Side-chain preferences of a minibinder against a peptidase M15A domain protein

The target is a peptidase M15A C-terminal domain-containing protein, and the sequence used may cover just one domain. Its site spans helices and loops, with acidic side chains beside a hydrophobic patch. The binder has 82 residues. All structures and outcomes here are computed predictions, and none has been confirmed by experiment.

Target sequence: MWVGTRRQFNGLILGGLAMVMITKNFSVDEMMCHCGCGEDSMDMDFMDILQNIREDMNRPLKISSGVRCAEHNSVVSSTGIFGPHVPRKEGTMASDILISGADALRLVDIARKHGISGVGISQRGPHAKRFIHIDTLSDEKHPRPTMWSY

Starting binder: QDFGDGMSDEEKYAALKAARREVAAKERALDEEAEGDPARRSKPRRARRRIAVYEKLRKKYAKLERFDAQLAYLIYRARRDL

The predicted pose of the binder on its target:
Amino acid sequence: MWVGTRRQFNGLILGGLAMVMITKNFSVDEMMCHCGCGEDSMDMDFMDILQNIREDMNRPLKISSGVRCAEHNSVVSSTGIFGPHVPRKEGTMASDILISGADALRLVDIARKHGISGVGISQRGPHAKRFIHIDTLSDEKHPRPTMWSY
Amino acid sequence: QDFGDGMSDEEKYAALKAARREVAAKERALDEEAEGDPARRSKPRRARRRIAVYEKLRKKYAKLERFDAQLAYLIYRARRDL
């Protein structure tokens, strides 16, 4: 029988992934690949920027996607193995944030002030599925700064 | 080192960037040492040496809260290679 234990910062339960934080407000669990592969490598410069954006937004930011391993990205996107969410050597440099309306516009403004260079707009369809993509990619295959729509 | 009282937000962010550059420099030094010594090239040995560096830096920068969290995350990642 499991006897309950107190949750600890960066470590909690035997055999399970603890609540490991990457920054004050963003956990490994919410940023990791959703396919179950265990890929969770986030670029630290991007995560600093995301944390600064979170602080300036002054509200929780719901992450719908951080890391996508190459296999998962091929299922959910046409961007291939060099897609923005596929981890580079330094880690993943992109995140999708579930947000809409005036807050989405405010997010883009704040994100650009903090160094986001790639912005993807998904603001059609049901409000619950609307998101903004942000990234700090800078390689020649991803010319930046830029904006696109889905 | 005390980054709490008396520092502006700009000074705190500058200190964070400098601390991150020190991490990168120490990681490069470990990688260069591993190039010259086959005993240091194994995945678990590289992980142990990285963890030791990060723990020393956690002591050095204990009061810089955001940097301490980043070092804890880097330790978590390195431990997956043990």

At the start, binder helix 3 lays Tyr73 and Tyr76 against the patch formed by target Val20, Ile22, Val28 and Met44, while its Arg77 and Arg80 pair with target Asp40. Binder Arg20, on helix 1, pairs with target Asp45 and Asp48. Every substitution is in the binder, and each mutant is built on, and compared with, the best design so far.

Arginine in place of Tyr13, with glutamate in place of Ala69, scores above the starting design. On helix 3, Ala69 only grazes the target, whereas Glu69 reaches target Gln8 and Lys24 and hydrogen bonds to the latter's backbone. On helix 1, Arg13 makes only light contact, like the tyrosine. Both are carried forward, though their separate effects are unknown.

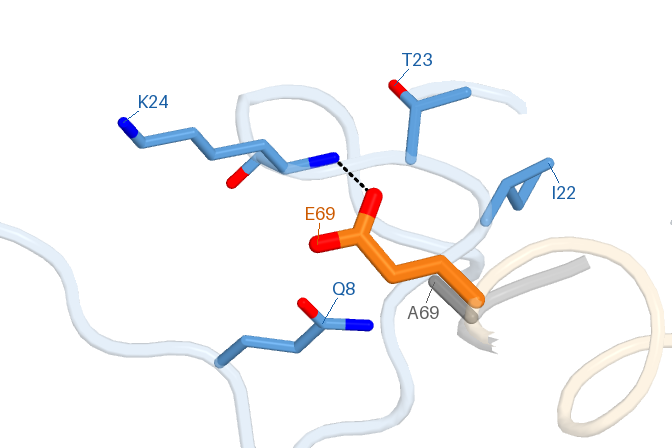
Glutamate (orange) in place of Ala69 (gray), with target Gln8, Ile22, Thr23 and Lys24 in blue. The close-ups each come from a single predicted structure, whose polar contacts are dashed; the description keeps to bonds found in a majority of the models.

Leucine in place of Arg40 is predicted to be neutral. Neither side chain at this binder loop position keeps a contact with the target, which probably explains the indifference. Arg40 stays.

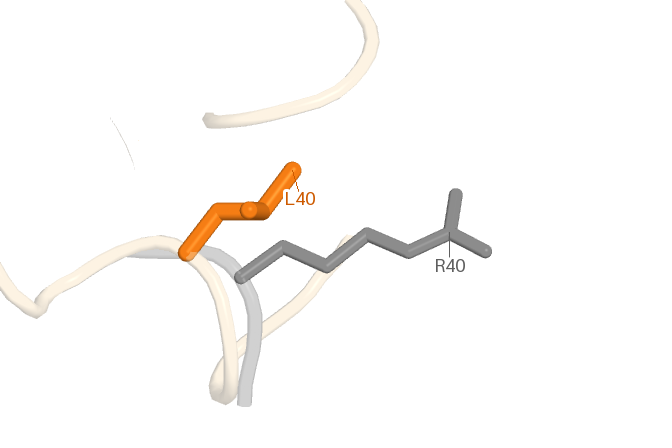
Leucine in place of Arg40, with no target residue near enough to show.

Arginine in place of Tyr76, with lysine in place of Arg80, ranks lower. The original helix 3 residues cover target Val20 and Val28 and form a salt bridge with target Asp40, respectively. The mutant cannot be placed reliably, but a charged group plausibly suits the valines less well than a ring.

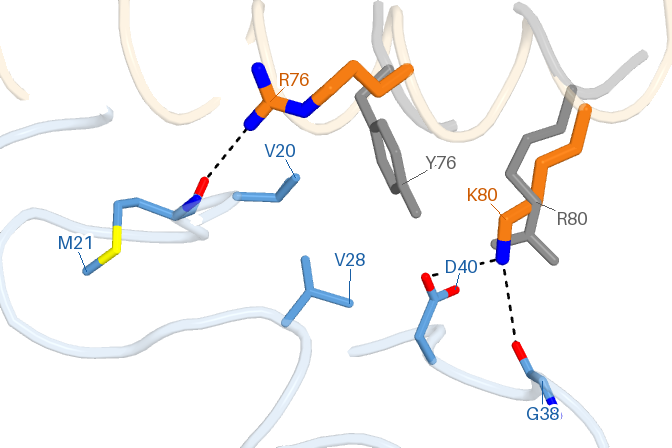
Arginine in place of Tyr76 and lysine in place of Arg80, near target Val20, Val28, Gly38 and Asp40.

Glutamine in place of Glu69, with leucine in place of Ala72, is predicted to stabilize the complex. The hydrogen bond from position 69 moves from the backbone of target Lys24 to that of Met21. Nearby on helix 3, Leu72 rests against target Leu12, where alanine only brushes target Asn10. Either change could help, and both are kept.

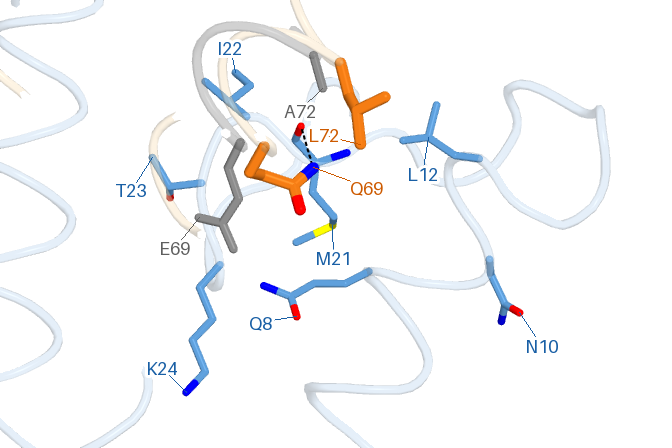
Glutamine in place of Glu69 and leucine in place of Ala72, near target Leu12, Met21, Thr23 and Lys24.

Leucine in place of Tyr73, with tyrosine in place of Arg80, scores far below the best design so far. Tyr73 both fits the hydrophobic patch and hydrogen bonds to the target backbone at Asp40 and Met42, while Arg80 engages target Gly38 and Asp40. No dependable pose emerges, perhaps because leucine lacks the hydroxyl and tyrosine lacks the charge.

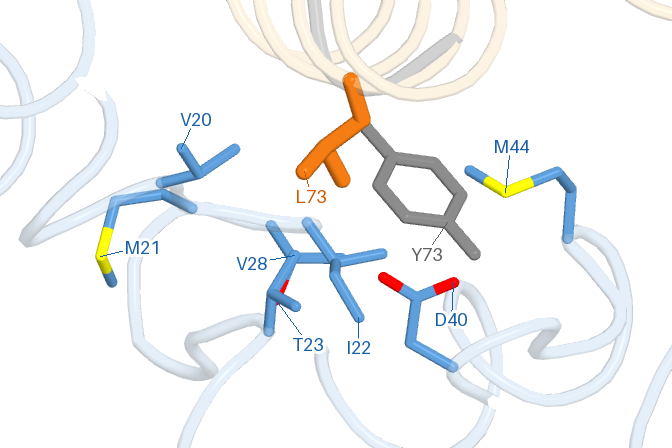
Leucine in place of Tyr73, overlaid on the earlier pose, with target Ile22, Val28, Asp40 and Met44.

Lysine in place of Leu72, with arginine in place of Tyr76, is predicted to be deleterious. Lys72 gives up target Leu12, and Arg76 keeps target Val20 but loses Val28. Binder Arg77 also loses its salt bridge to target Asp40. Poorer coverage of the valines may contribute.

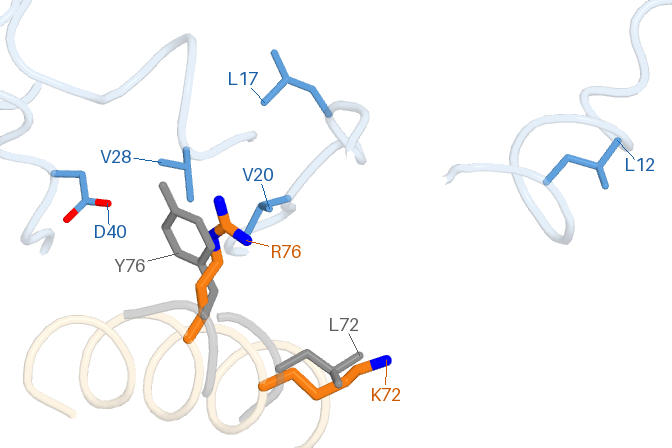
Lysine in place of Leu72 and arginine in place of Tyr76, near target Leu12, Val20, Val28 and Asp40.

Arginine in place of Leu72 ranks higher and is retained. The packing against target Leu12 disappears, and the arginine finds no lasting partner. The contacts do not explain the gain, but they suggest that this packing is dispensable.

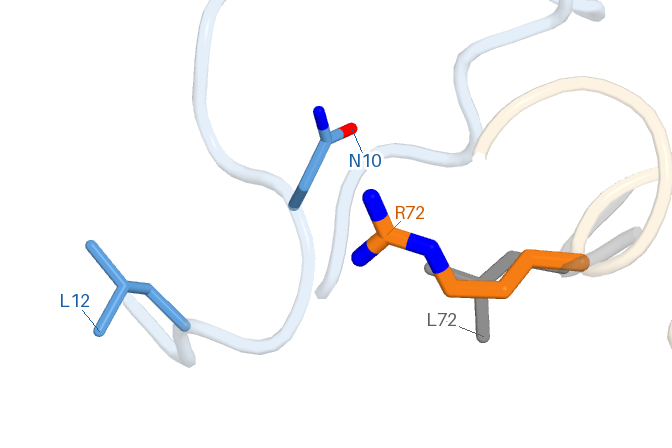
Arginine in place of Leu72, near target Asn10 and Leu12.

Valine in place of Arg66 is predicted to destabilize the complex greatly. From a binder loop, Arg66 forms salt bridges with target Asp48 and Glu55 and hydrogen bonds to target Asn52. Valine replaces none of this. The lost contacts may matter, as may the fit of a branched side chain to the loop's conformation.

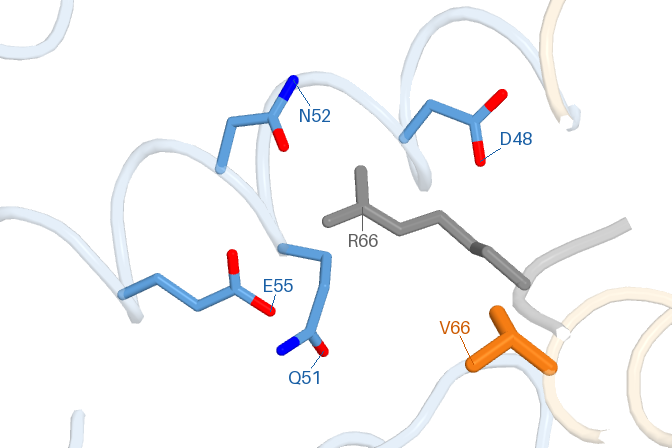
Valine in place of Arg66, near target Asp48, Gln51, Asn52 and Glu55.

With threonine in place of Arg66 and leucine in place of Gln69, the mutant ranks lower. Thr66, branched like valine, also loses the arginine's contacts. Leu69 cannot make glutamine's hydrogen bond to target Met21 and only skims that loop. The cost cannot be divided between the two.

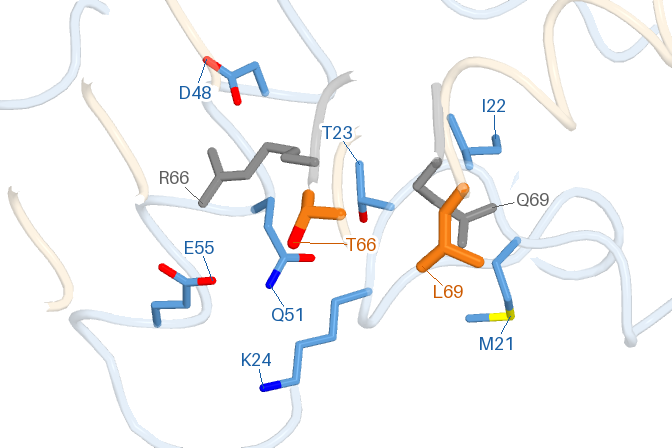
Threonine in place of Arg66 and leucine in place of Gln69, near target Met21, Thr23, Asp48 and Glu55.

Alanine in place of Pro44, with arginine in place of Tyr76, is predicted to be strongly deleterious. Binder position 44, on helix 2, has no persistent target contact in either form. Arg76 again loses target Val28, the pose shifts, and binder Arg77 loses its bridge to target Asp40. Removing the proline could also act indirectly, through the binder's shape.

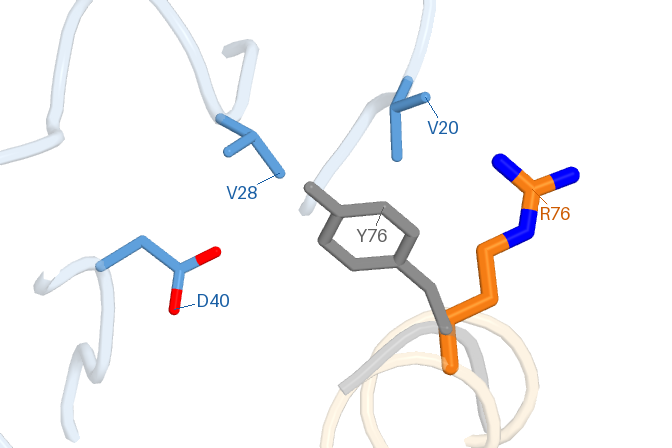
Arginine in place of Tyr76, near target Val20, Val28 and Asp40.

Phenylalanine in place of Leu16, with leucine in place of Gln69, is predicted to be beneficial. On helix 1, Phe16 lies against target Asp48 as leucine does. Leu69 gives up the bond to target Met21 and now settles against target Thr23 and Lys24. Binder Tyr76 and Arg77 gain hydrogen bonds to target Asp40 and Ser41, respectively, suggesting better seating of helix 3. Both substitutions go forward.

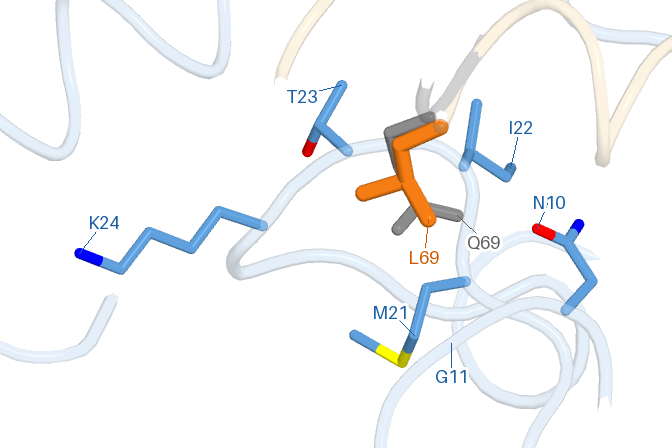
Leucine in place of Gln69, near target Met21, Ile22, Thr23 and Lys24.

Tryptophan in place of Arg20, with arginine in place of Tyr76, ranks far lower. Trp20 still touches target Met44 but forfeits the salt bridges to target Asp45 and Asp48. Arg76 loses target Val28 and pairs with target Asp40 while binder Arg77 stops doing so, so the added charge seems merely to displace an existing pair.

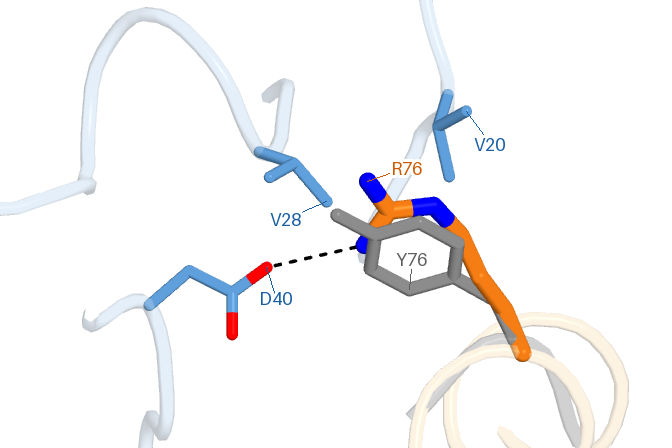
Arginine in place of Tyr76, beside target Val20, Val28 and Asp40.

Isoleucine in place of Arg20, with leucine in place of Tyr73, scores far below the best design so far. The binder adopts a different pose, in which Leu73 has no stable contact and Ile20 meets target Ala70 and Ile81. Removing the arginine's salt bridges and the tyrosine's anchoring together probably leaves too little to hold the original arrangement.

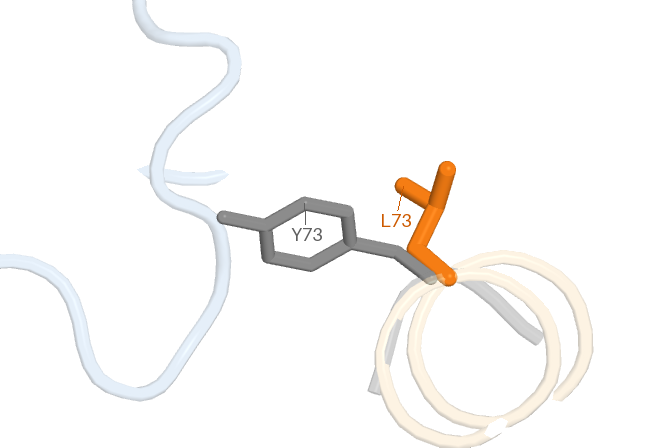
Leucine in place of Tyr73, with the earlier binder overlaid on the new pose and no target residue close enough to show.

Proline in place of Arg66 is predicted to stabilize the complex and is kept. It loses the contacts with target Asp48, Gln51 and Asn52 and only grazes target Lys24, but binder Arg13 gains a hydrogen bond to target Asn52 and a salt bridge to target Glu55. Valine also sheds the arginine's contacts yet fares far worse, albeit in an earlier background, so proline's restricted backbone may be what suits this loop.

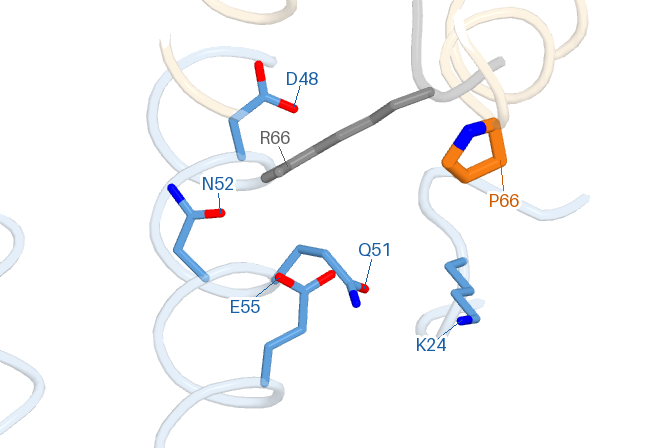
Proline in place of Arg66, near target Lys24, Asp48, Gln51, Asn52 and Glu55.

For alanine in place of Arg13 and arginine in place of Leu69, the prediction is strongly deleterious. Ala13 loses the hydrogen bonds to target Asn52 and the salt bridges to target Glu55 and Asp56. Arg69 lies against target Ile22 and Thr23, losing leucine's contact with target Lys24. The missing polar network is a plausible cause, though it is not tested alone.

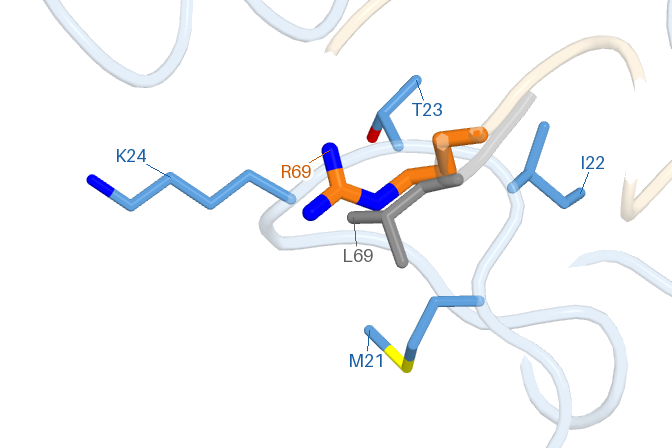
Arginine in place of Leu69, near target Met21, Ile22, Thr23 and Lys24.

Phenylalanine in place of Leu74, with tyrosine in place of Arg77, ranks far lower. On helix 3, Leu74 rests on target Met44, and Arg77 engages target Asp40 and Ser41. The mutant's placement is too uncertain to read, but crowding at the methionine and loss of the charge pair are both possible.

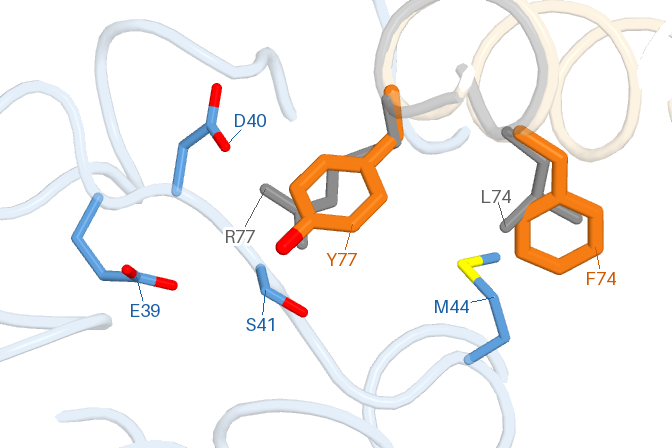
Phenylalanine in place of Leu74 and tyrosine in place of Arg77, near target Glu39, Asp40, Ser41 and Met44.

Phenylalanine in place of Tyr73 is predicted to destabilize the complex. The ring still sits on target Ile22, Val28 and Met44, but the hydrogen bonds to the target backbone at Asp40 and Met42 vanish, as does the salt bridge from binder Arg77. Since only the hydroxyl is removed, its bonds appear to add something that packing alone cannot.

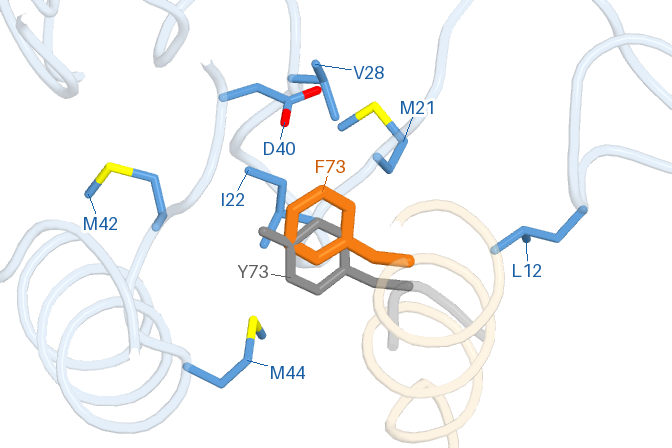
Phenylalanine in place of Tyr73, among target Ile22, Val28, Asp40, Met42 and Met44.

Arginine in place of Tyr73, with phenylalanine in place of Tyr76, scores far below the best design so far. No reliable pose is found. The likely difficulty is a charge where Tyr73 meets the hydrophobic patch, possibly compounded by removing the Tyr76 hydroxyl that bonds to target Asp40.

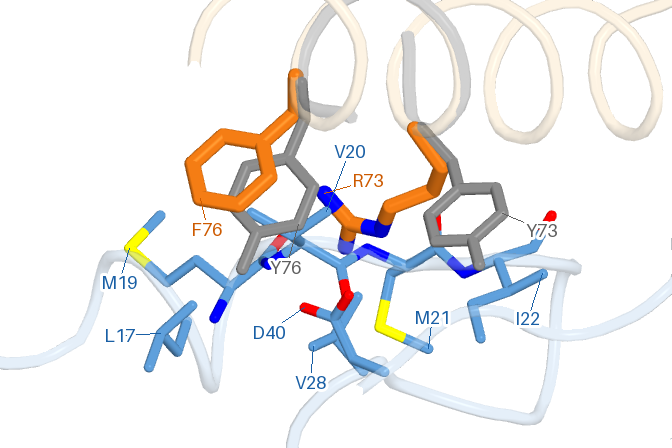
Arginine in place of Tyr73 and phenylalanine in place of Tyr76, overlaid on the earlier pose, with target Val20, Ile22, Val28 and Asp40.

Phenylalanine in place of both Leu69 and Tyr76 ranks lower. Phe69 keeps target Thr23 and Lys24 and adds Met21. Phe76 still covers the target valines but cannot hydrogen bond to target Asp40, and binder Arg80 loses its bond to the backbone of target Gly38. The extra packing apparently fails to offset these polar losses.

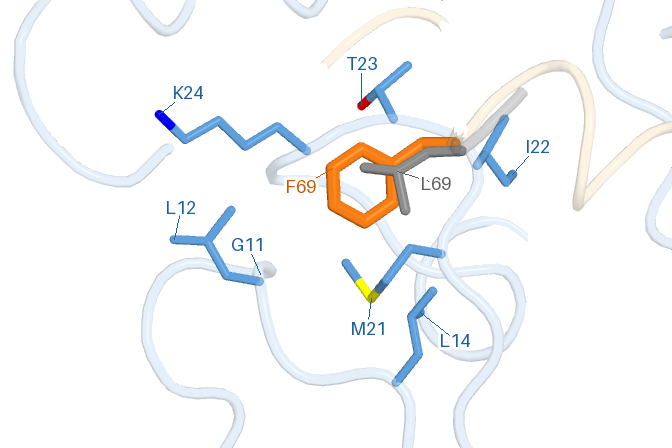
Phenylalanine in place of Leu69, near target Met21, Ile22, Thr23 and Lys24.

The best design overall is the mutant that introduces Pro66, which also carries Arg13, Phe16, Leu69 and Arg72. It ranks far higher than the start, and its interface is predicted with confidence.

Final binder: QDFGDGMSDEEKRAAFKAARREVAAKERALDEEAEGDPARRSKPRRARRRIAVYEKLRKKYAKLEPFDLQLRYLIYRARRDL

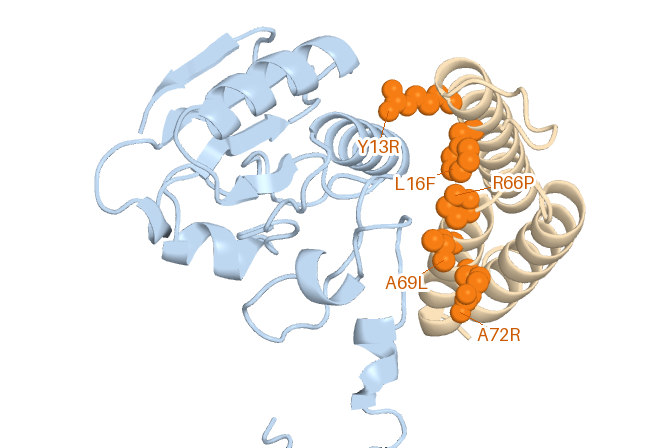
The final complex, with the target pale blue, the binder pale orange and side chains that differ from the start as orange spheres.

The predictions favor a binder whose helix 3 covers the hydrophobic patch while bonding to the loop around target Asp40. The clearest preference is tyrosine at binder position 73, hydroxyl included. Tyr76, Leu74, Arg77 and Arg80 also appear worth keeping, although that evidence comes from paired substitutions. With the same caveat, helix 1 is best served by Arg13 facing target Asn52, Glu55 and Asp56, and Arg20 facing target Met44 and Asp45.

Around this core, the predictions favor proline at binder position 66 and arginine at 72, despite their scant contact, and phenylalanine at 16 together with leucine at 69. They disfavor valine at 66, any tested replacement of Tyr73, and combinations that strip the arginines at 13, 20, 77 or 80. Extra positive charge is no general remedy at this acidic site, since every mutant with arginine at 73 or 76, the positions facing the hydrophobic patch, ranks lower.